Q: What is the target, and what is the starting binder?

A: The target, a bacterial excinuclease ABC C subunit domain protein, is: MGSGPPATLCVALRAGIMVNMYFFTYVLKSKVDHKLYVGWTIDLKKRLDQHNKGLVESTKSRKPFKLVYFEGCLSKEKAIRREKQLKTGFGRAYLKRRI

The starting binder, a nanobody (VHH), is: QVKLQESGGGLVQPGGSLRLSCASSVPLSSIIAMGWYRQAPGKQRELVAGINDDGITLYADSVKGRFTISRDDAKNTVFLQMNSLTTEDTAVYYCNAEIYRGGKLDEYWGQGTQVTVSS

The two are predicted to dock like this:
């Protein structure tokens, strides 16, 4: 399990007060081609399972994968923006130093 | 169309300094990441320094501590300050910008500026 609570943990609390729904920007490494895949999700375990079962069209030919990096935040928009940043040449240089 | 114009290259003695400029035809706020790459004869183009839209920088190990990337949003310009130059820094330096357009990441390059470090 990552460092934060599961993305669905706080949905019920939304009715009263502040809720915590984590959004993850994640990086997988293919065990077939040894190259990275960057994505975002609200549920890391489920999304990794989907990739490894061949249920994600863009990655089905590259399975299986290992989760090698992730970041969590409370903003969907920022997780999507981070995914975009990590797909740049700058982002790939950053990841090379973390993985 | 996005245009990148490099300037500031030239001939310099070892130990010297140069400052490269890359002027962008679009606001820097619209660019996800910019960087300086270099290519020496017979070698692959390599990232030297980068800066993203949050202002976070990174450097190749070979230039860390000697080179500084910075941006001036008012001038639509990114700079590379190069200090303590050695002959190993001789290369063509290219400005690069990466921009999302229509959901697709597009990459733009300048034409390059020659840096020659020679006594």
């Amino acid at each position: 399990m990552g460092s934060g609570p599961p993305a669905t943990l706080c949905v019920a609390l939304r009715a009263g007060i502040m809720v915590n729904m984590y959004f993850f920007t994640y990086v997988l490494k293919s065990k077939v081609d040894h190259k990275l895949y960057v994505g975002w999700t609200i549920d890391l375990k489920k999304r990794l399972d989907q990739h490894n079962k061949g249920l994600v069209e863009s990655t089905k030919s590259r399975k299986p994968f290992k989760l090698v990096y992730f970041e969590g935040c409370l903003s969907k928009e920022k997780a999507i923006r981070r995914e975009k940043q990590l797909k740049t040449g700058f982002g790939r240089a950053y990841l090379k130093r973390r993985i | 169309q996005v245009k990148l114009q490099e300037s500031g290259g030239g001939l310099v003695q070892p130990g010297g300094s140069l400052r490269l400029s890359c002027a962008s035809s679009v606001p820097l706020s619209s660019i996800i990441a910019m960087g300086w790459y270099r290519q020496a004869p017979g070698k692959q183009r390599e990232l030297v320094a980068g800066i993203n839209d949050d202002g976070i920088t990174l450097y190749a190990d070979s230039v860390k501590g000697r080179f500084t990337i910075s941006r001036d949003d008012a001038k639509n310009t990114v700079f590379l300050q190069m200090n303590s130059l050695t002959t190993e820094d001789t290369a063509v330096y290219y400005c690069n910008a990466e921009i999302y357009r229509g959901g697709k990441l597009d990459e733009y390059w300048g034409q390059g500026t020659q840096v020659t470090v020679s006594s």

Q: Where do they meet?

A: On a mostly helical stretch of the target from R81 to R97, with T88 in a loop. Numbering runs sequentially along each chain, not by an antibody scheme. All structures and binding effects here are computed, not measured. Each step makes one replacement in the parent, the best design so far.

Q: Binder N52, in CDR2, rests against target F90. True or false: N52H strengthens binding.

A: False; predicted binding is essentially unchanged, so N52 stays. The histidine keeps F90, touches target Q85 and hydrogen-bonds to T88, while binder Y37 and L47 also reach F90. These extra contacts bring no clear gain, perhaps because burying a polar ring has a cost.

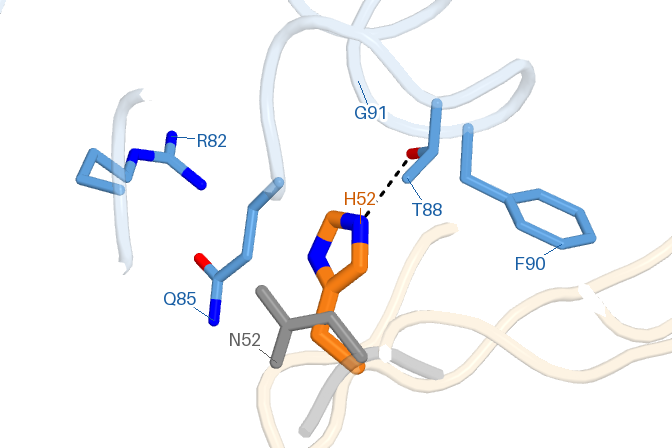
N52H near target Q85, T88 and F90, with the old side chain gray, the new one orange and target residues blue. Each close-up shows one of several predicted models, with close polar atoms joined by dashes; the text goes by what most predictions agree on, which may be fewer bonds.

Q: Binder D54, in CDR2, forms a salt bridge with target R81 and a hydrogen bond to Q85. Explain what D54Y does to binding.

A: It severely impairs predicted binding and is dropped. No reliable bound structure emerges. A bulky, neutral ring probably cannot reproduce the short carboxylate's polar contacts.

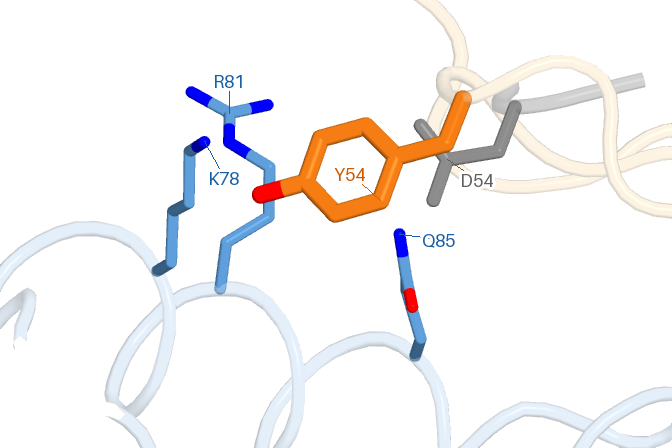
D54Y with target K78, R81 and Q85.

Q: Binder A33, in CDR1, sits against target T88. Tell me plainly whether A33L helps or harms.

A: It harms predicted binding greatly, so alanine stays. The variant cannot be placed with confidence. The likely trouble is space: a methyl group fits against the target's loop where leucine would crowd it.

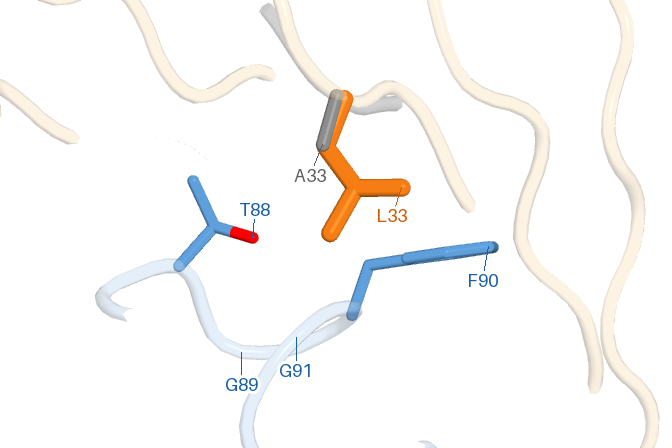
A33L with target T88, G89, F90 and G91.

Q: Binder G50, in CDR2, only grazes target F90. Does G50D disrupt association?

A: Yes, predicted association is badly disrupted, and glycine stays. The binding geometry becomes uncertain. Aspartate presumably adds both bulk and charge beside a hydrophobic ring that offers no compensation.

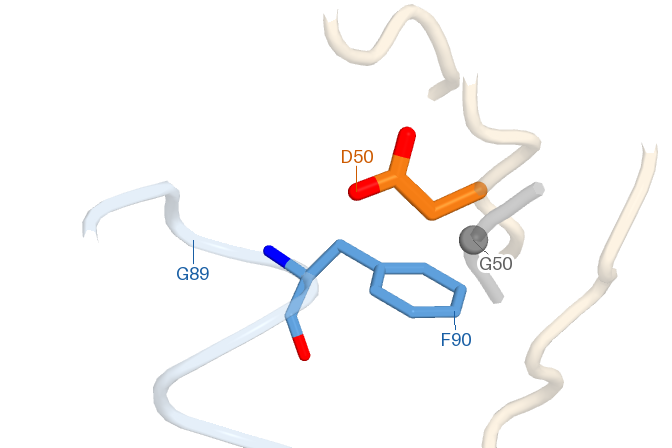
G50D with target G89 and F90.

Q: Back to binder D54, which pairs with target R81 and Q85. Is D54E a good or bad idea?

A: Neither, really. Predicted binding holds steady, and the parent stands. Glutamate keeps the hydrogen bond to Q85 and lies against R81 without the salt bridge, suggesting that this particular ion pair is dispensable.

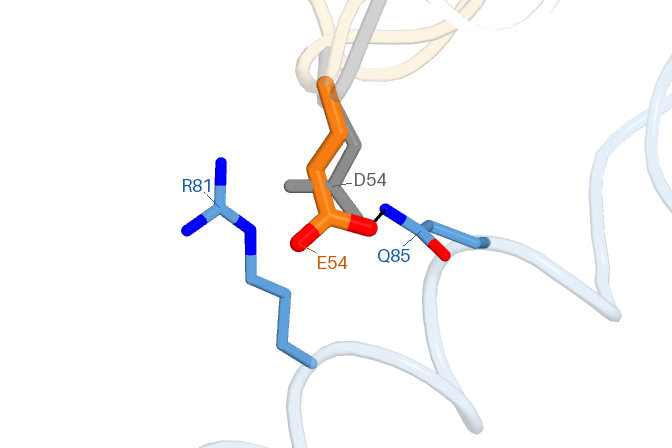
D54E with target R81 and Q85.

Q: Binder Y100, in CDR3, lies against target K84. True or false: Y100N strengthens binding.

A: False; predicted binding gets much weaker, and tyrosine stays. There is no dependable model of the complex. An aromatic face can cover the hydrocarbon part of a lysine, which a short amide probably cannot.

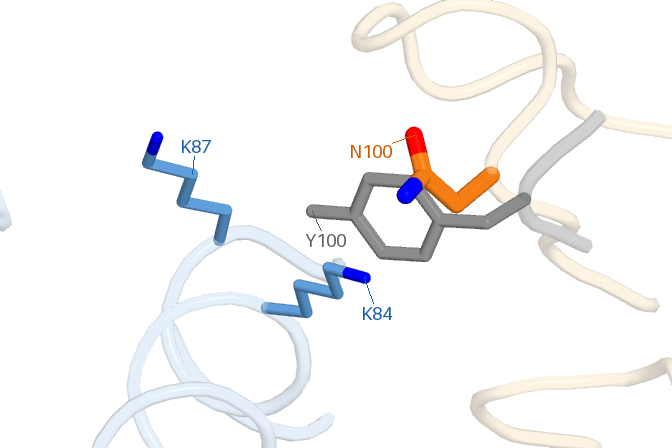
Y100N with target K84 and K87.

Q: Explain what Y100G does, at that same contact with target K84.

A: It impairs predicted binding and is discarded, again without a trustworthy structure. Losing the ring is the likely cause, though the contacts cannot say why glycine costs less than asparagine.

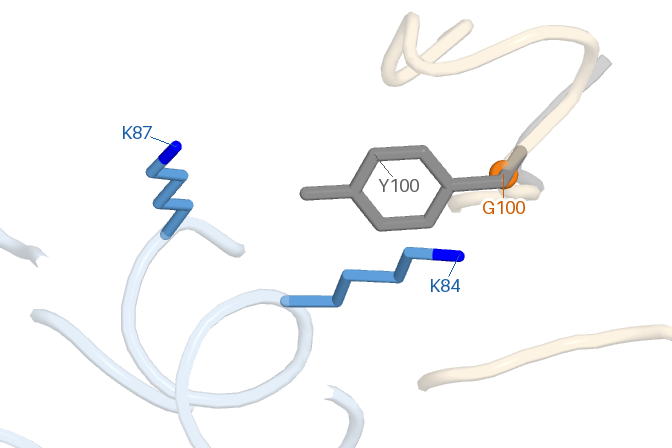
Y100G with target K84 and K87.

Q: Binder I32, in CDR1, nestles against target Q85 and T88. Tell me plainly whether I32S helps or harms.

A: It harms predicted binding, so isoleucine remains. How the variant would sit is unclear. Small, polar serine probably leaves unfilled the space that isoleucine occupies.

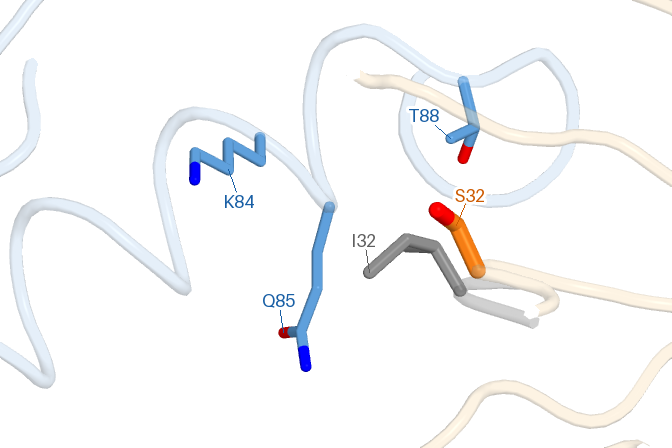
I32S with target K84, Q85 and T88.

Q: Binder E98, in CDR3, touches target T88 and hydrogen-bonds to the backbone of G89. Does E98Y disrupt association?

A: No, predicted association is about the same, and E98 is retained. Tyrosine makes both contacts too, so negative charge seems unnecessary here. Nearby, binder I32 and L105 lose touch with T88, while I32 picks up target K84.

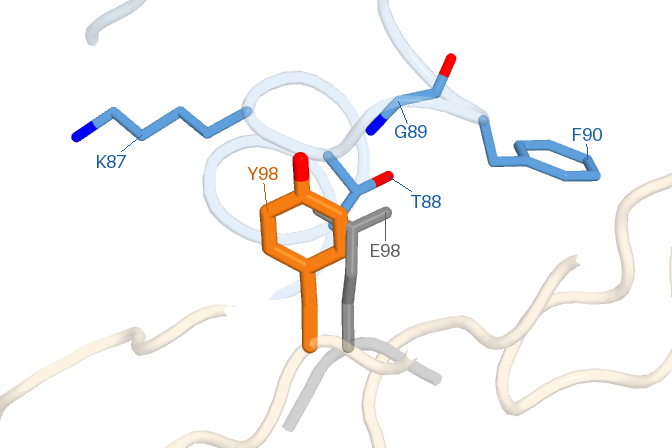
E98Y with target K87, T88, G89 and F90.

Q: Binder I99, in CDR3, makes no lasting contact with the target. I99L: good idea or bad?

A: Good idea; predicted affinity rises, and this variant becomes the parent. Leucine has no lasting contact either, so the contacts do not explain the gain. An effect on the shape of CDR3 is possible, but only a guess.

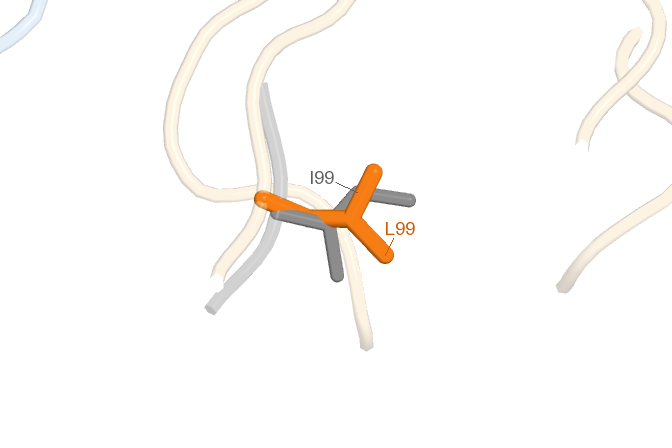
I99L, with no target residue close enough to draw.

Q: Binder L58, in CDR2, now meets target F90, A93, Y94 and R97. True or false: L58F strengthens binding.

A: False; predicted binding gets weaker, and leucine stays. Phenylalanine keeps the other contacts but loses Y94. Binder K64 also moves away from the like-charged R97, evidently without making up the loss. A flat, rigid ring may fit this surface less well than a branched chain.

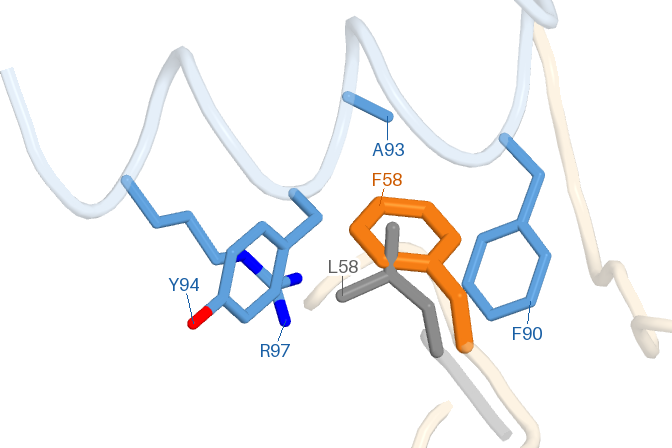
L58F with target F90, A93, Y94 and R97.

Q: Binder D106, in CDR3, has no consistent target contact. Explain what D106Y does to binding.

A: It leaves predicted binding roughly unchanged and is not adopted. Tyrosine does not engage the target either, which is probably why such a different side chain matters so little.

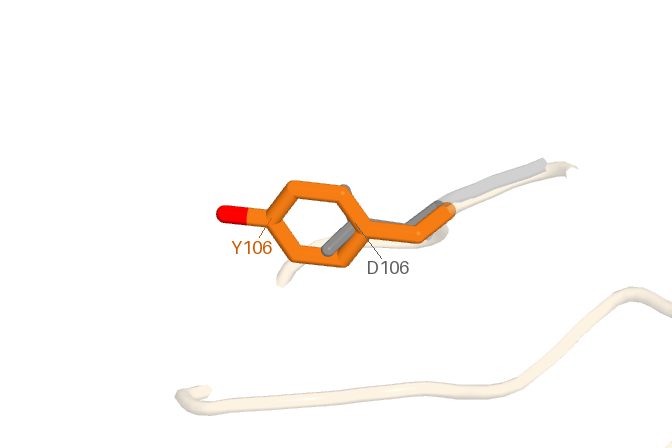
D106Y, with no target residue near enough to show.

Q: Binder I56, in CDR2, touches target F90. Tell me plainly whether I56V helps or harms.

A: Neither, really, in the predictions, so isoleucine stays. Valine still reaches F90, suggesting that the extra carbon contributes little.

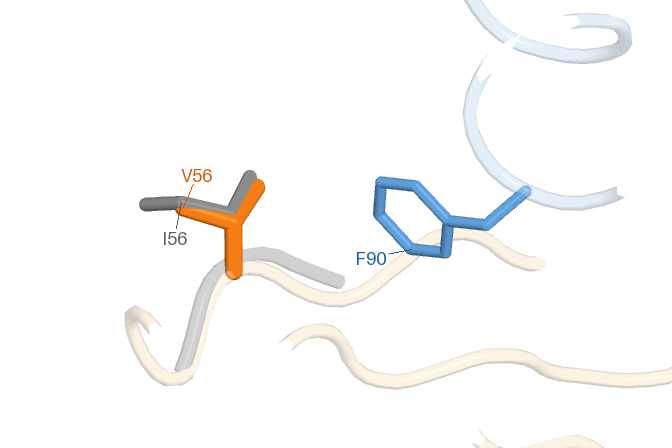
I56V with target F90.

Q: In the current parent, binder Y100 both lies against target K84 and hydrogen-bonds to its backbone. Does Y100W disrupt association?

A: Yes, predicted association weakens, and tyrosine is kept. Tryptophan contacts target K84 and K87 but loses the hydrogen bond. With asparagine and glycine also worse, this position seems to suit tyrosine's particular size and hydroxyl.

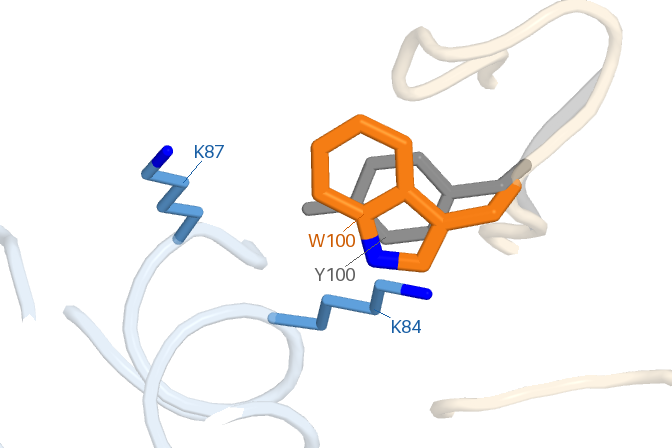
Y100W with target K84 and K87.

Q: Binder I32 still sits against target Q85 and T88. Is I32L a good or bad idea?

A: Bad idea; predicted binding drops, and the parent is unchanged. Leucine keeps T88 but trades Q85 for K84, and binder Y100 loses its hydrogen bond to the K84 backbone. Taken with the serine result, this suggests that shape matters here as well as hydrophobic bulk.

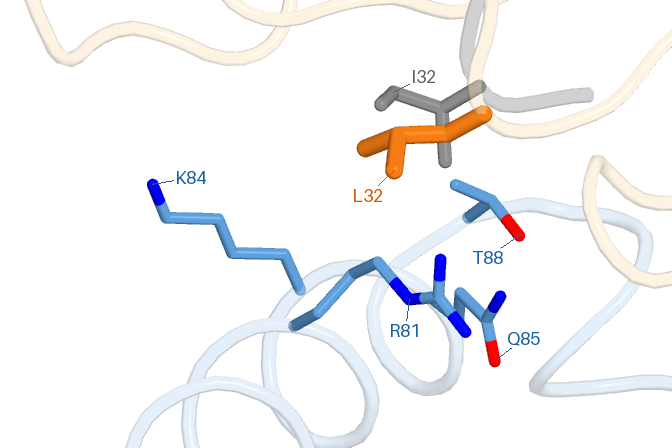
I32L with target R81, K84, Q85 and T88.

Q: Binder L105, in CDR3, leans on target K87 and T88. True or false: L105S strengthens binding.

A: False; predicted binding gets far weaker, so leucine remains. No convincing complex is modelled. Serine is probably too short and polar to cover the lysine's hydrocarbon stem and the threonine's methyl group.

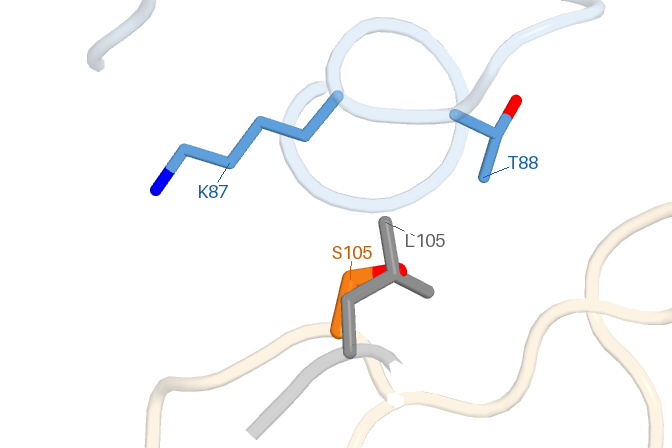
L105S with target K87 and T88.

Q: Binder N52 still rests against target F90. Explain what N52F does to binding.

A: It enhances predicted binding and joins I99L in the new parent. Phenylalanine contacts target Q85, F90 and G91. Binder Y37 and L47 close in on F90, and binder D53 settles against target R81. Histidine also recruited Y37 and L47 without a gain, so the advantage probably lies in the larger, nonpolar ring itself.

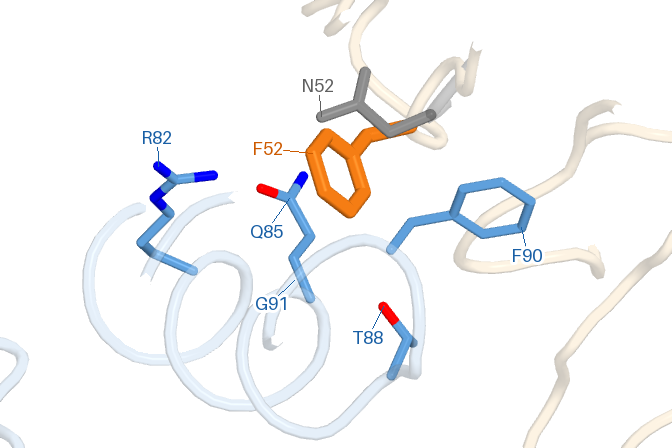
N52F with target Q85, T88, F90 and G91.

Q: Binder G50 again just brushes target F90. Tell me plainly whether G50R helps or harms.

A: It harms predicted binding severely and is rejected, with no reliable placement on the target. Since both charges fare badly, the likely problem is a lack of room, or the cost of burying any charge beside F90.

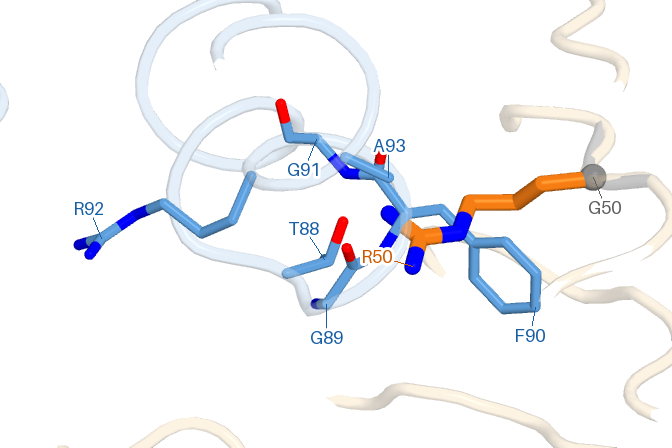
G50R with the target stretch from T88 to A93, including F90.

Q: In this parent, binder D54 only hydrogen-bonds to target Q85. Does D54Y disrupt association here?

A: Yes, predicted association is disrupted, though less sharply than before, and aspartate stays. Tyrosine gives up Q85 and touches target K78. The backbones of binder S29 and I31 gain hydrogen bonds to target R81, and binder I56 reaches target Y94, but these do not compensate. Glutamate kept the Q85 bond and was tolerated, so that bond may be what counts.

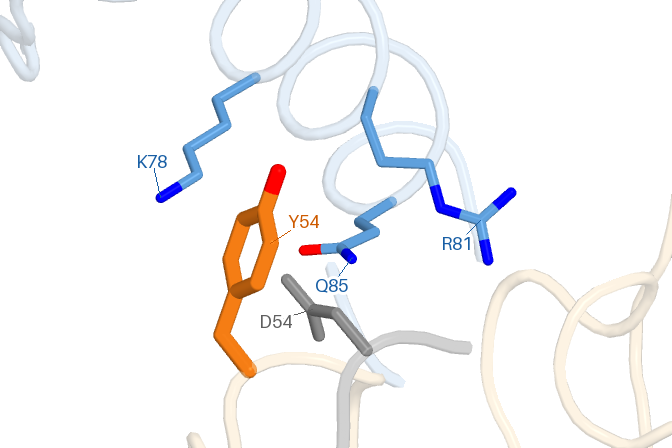
D54Y with target K78, R81 and Q85.

Q: Which design comes out best overall?

A: The one carrying I99L and N52F. It is predicted to bind far better than the start, although confidence in its interface is only moderate.

Its sequence is: QVKLQESGGGLVQPGGSLRLSCASSVPLSSIIAMGWYRQAPGKQRELVAGIFDDGITLYADSVKGRFTISRDDAKNTVFLQMNSLTTEDTAVYYCNAELYRGGKLDEYWGQGTQVTVSS

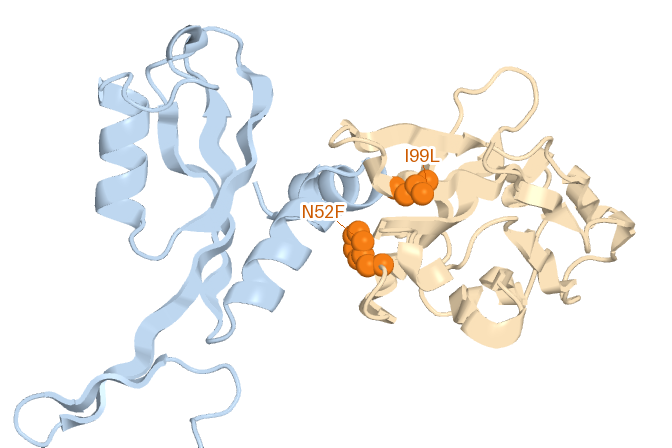
The final complex, with the target pale blue, the binder pale orange and the changed side chains, F52 and L99, as orange spheres.

Q: What does this target want from a binder?

A: The predictions favor a largely hydrophobic enclosure around target F90. Binder F52 supplies a nonpolar ring, Y37 and L47 contribute from the framework, and L58 extends the contact to target A93 and Y94. Binder G50 and A33 are best left small, apparently to make room.

Along target K84 to T88, they favor closely fitted side chains on the binder: isoleucine at 32, tyrosine at 100 and leucine at 105. Binder position 54 suits aspartate or glutamate, each hydrogen-bonding to target Q85, while 98 accepts glutamate or tyrosine, each reaching the backbone of target G89. Leucine is preferred to isoleucine at binder 99, for reasons the contacts do not show. Binder D53 also bonds to target Q85, and Y59 and D61 to target R97, but none of these three is varied, so their weight is unknown.

The predictions argue against charged side chains at binder 50, leucine at 33, small replacements at 32, 100 or 105, and larger aromatic side chains at 54, 58 or 100. Even a swap to an isomer, as in I32L, can cost predicted affinity where the fit is close.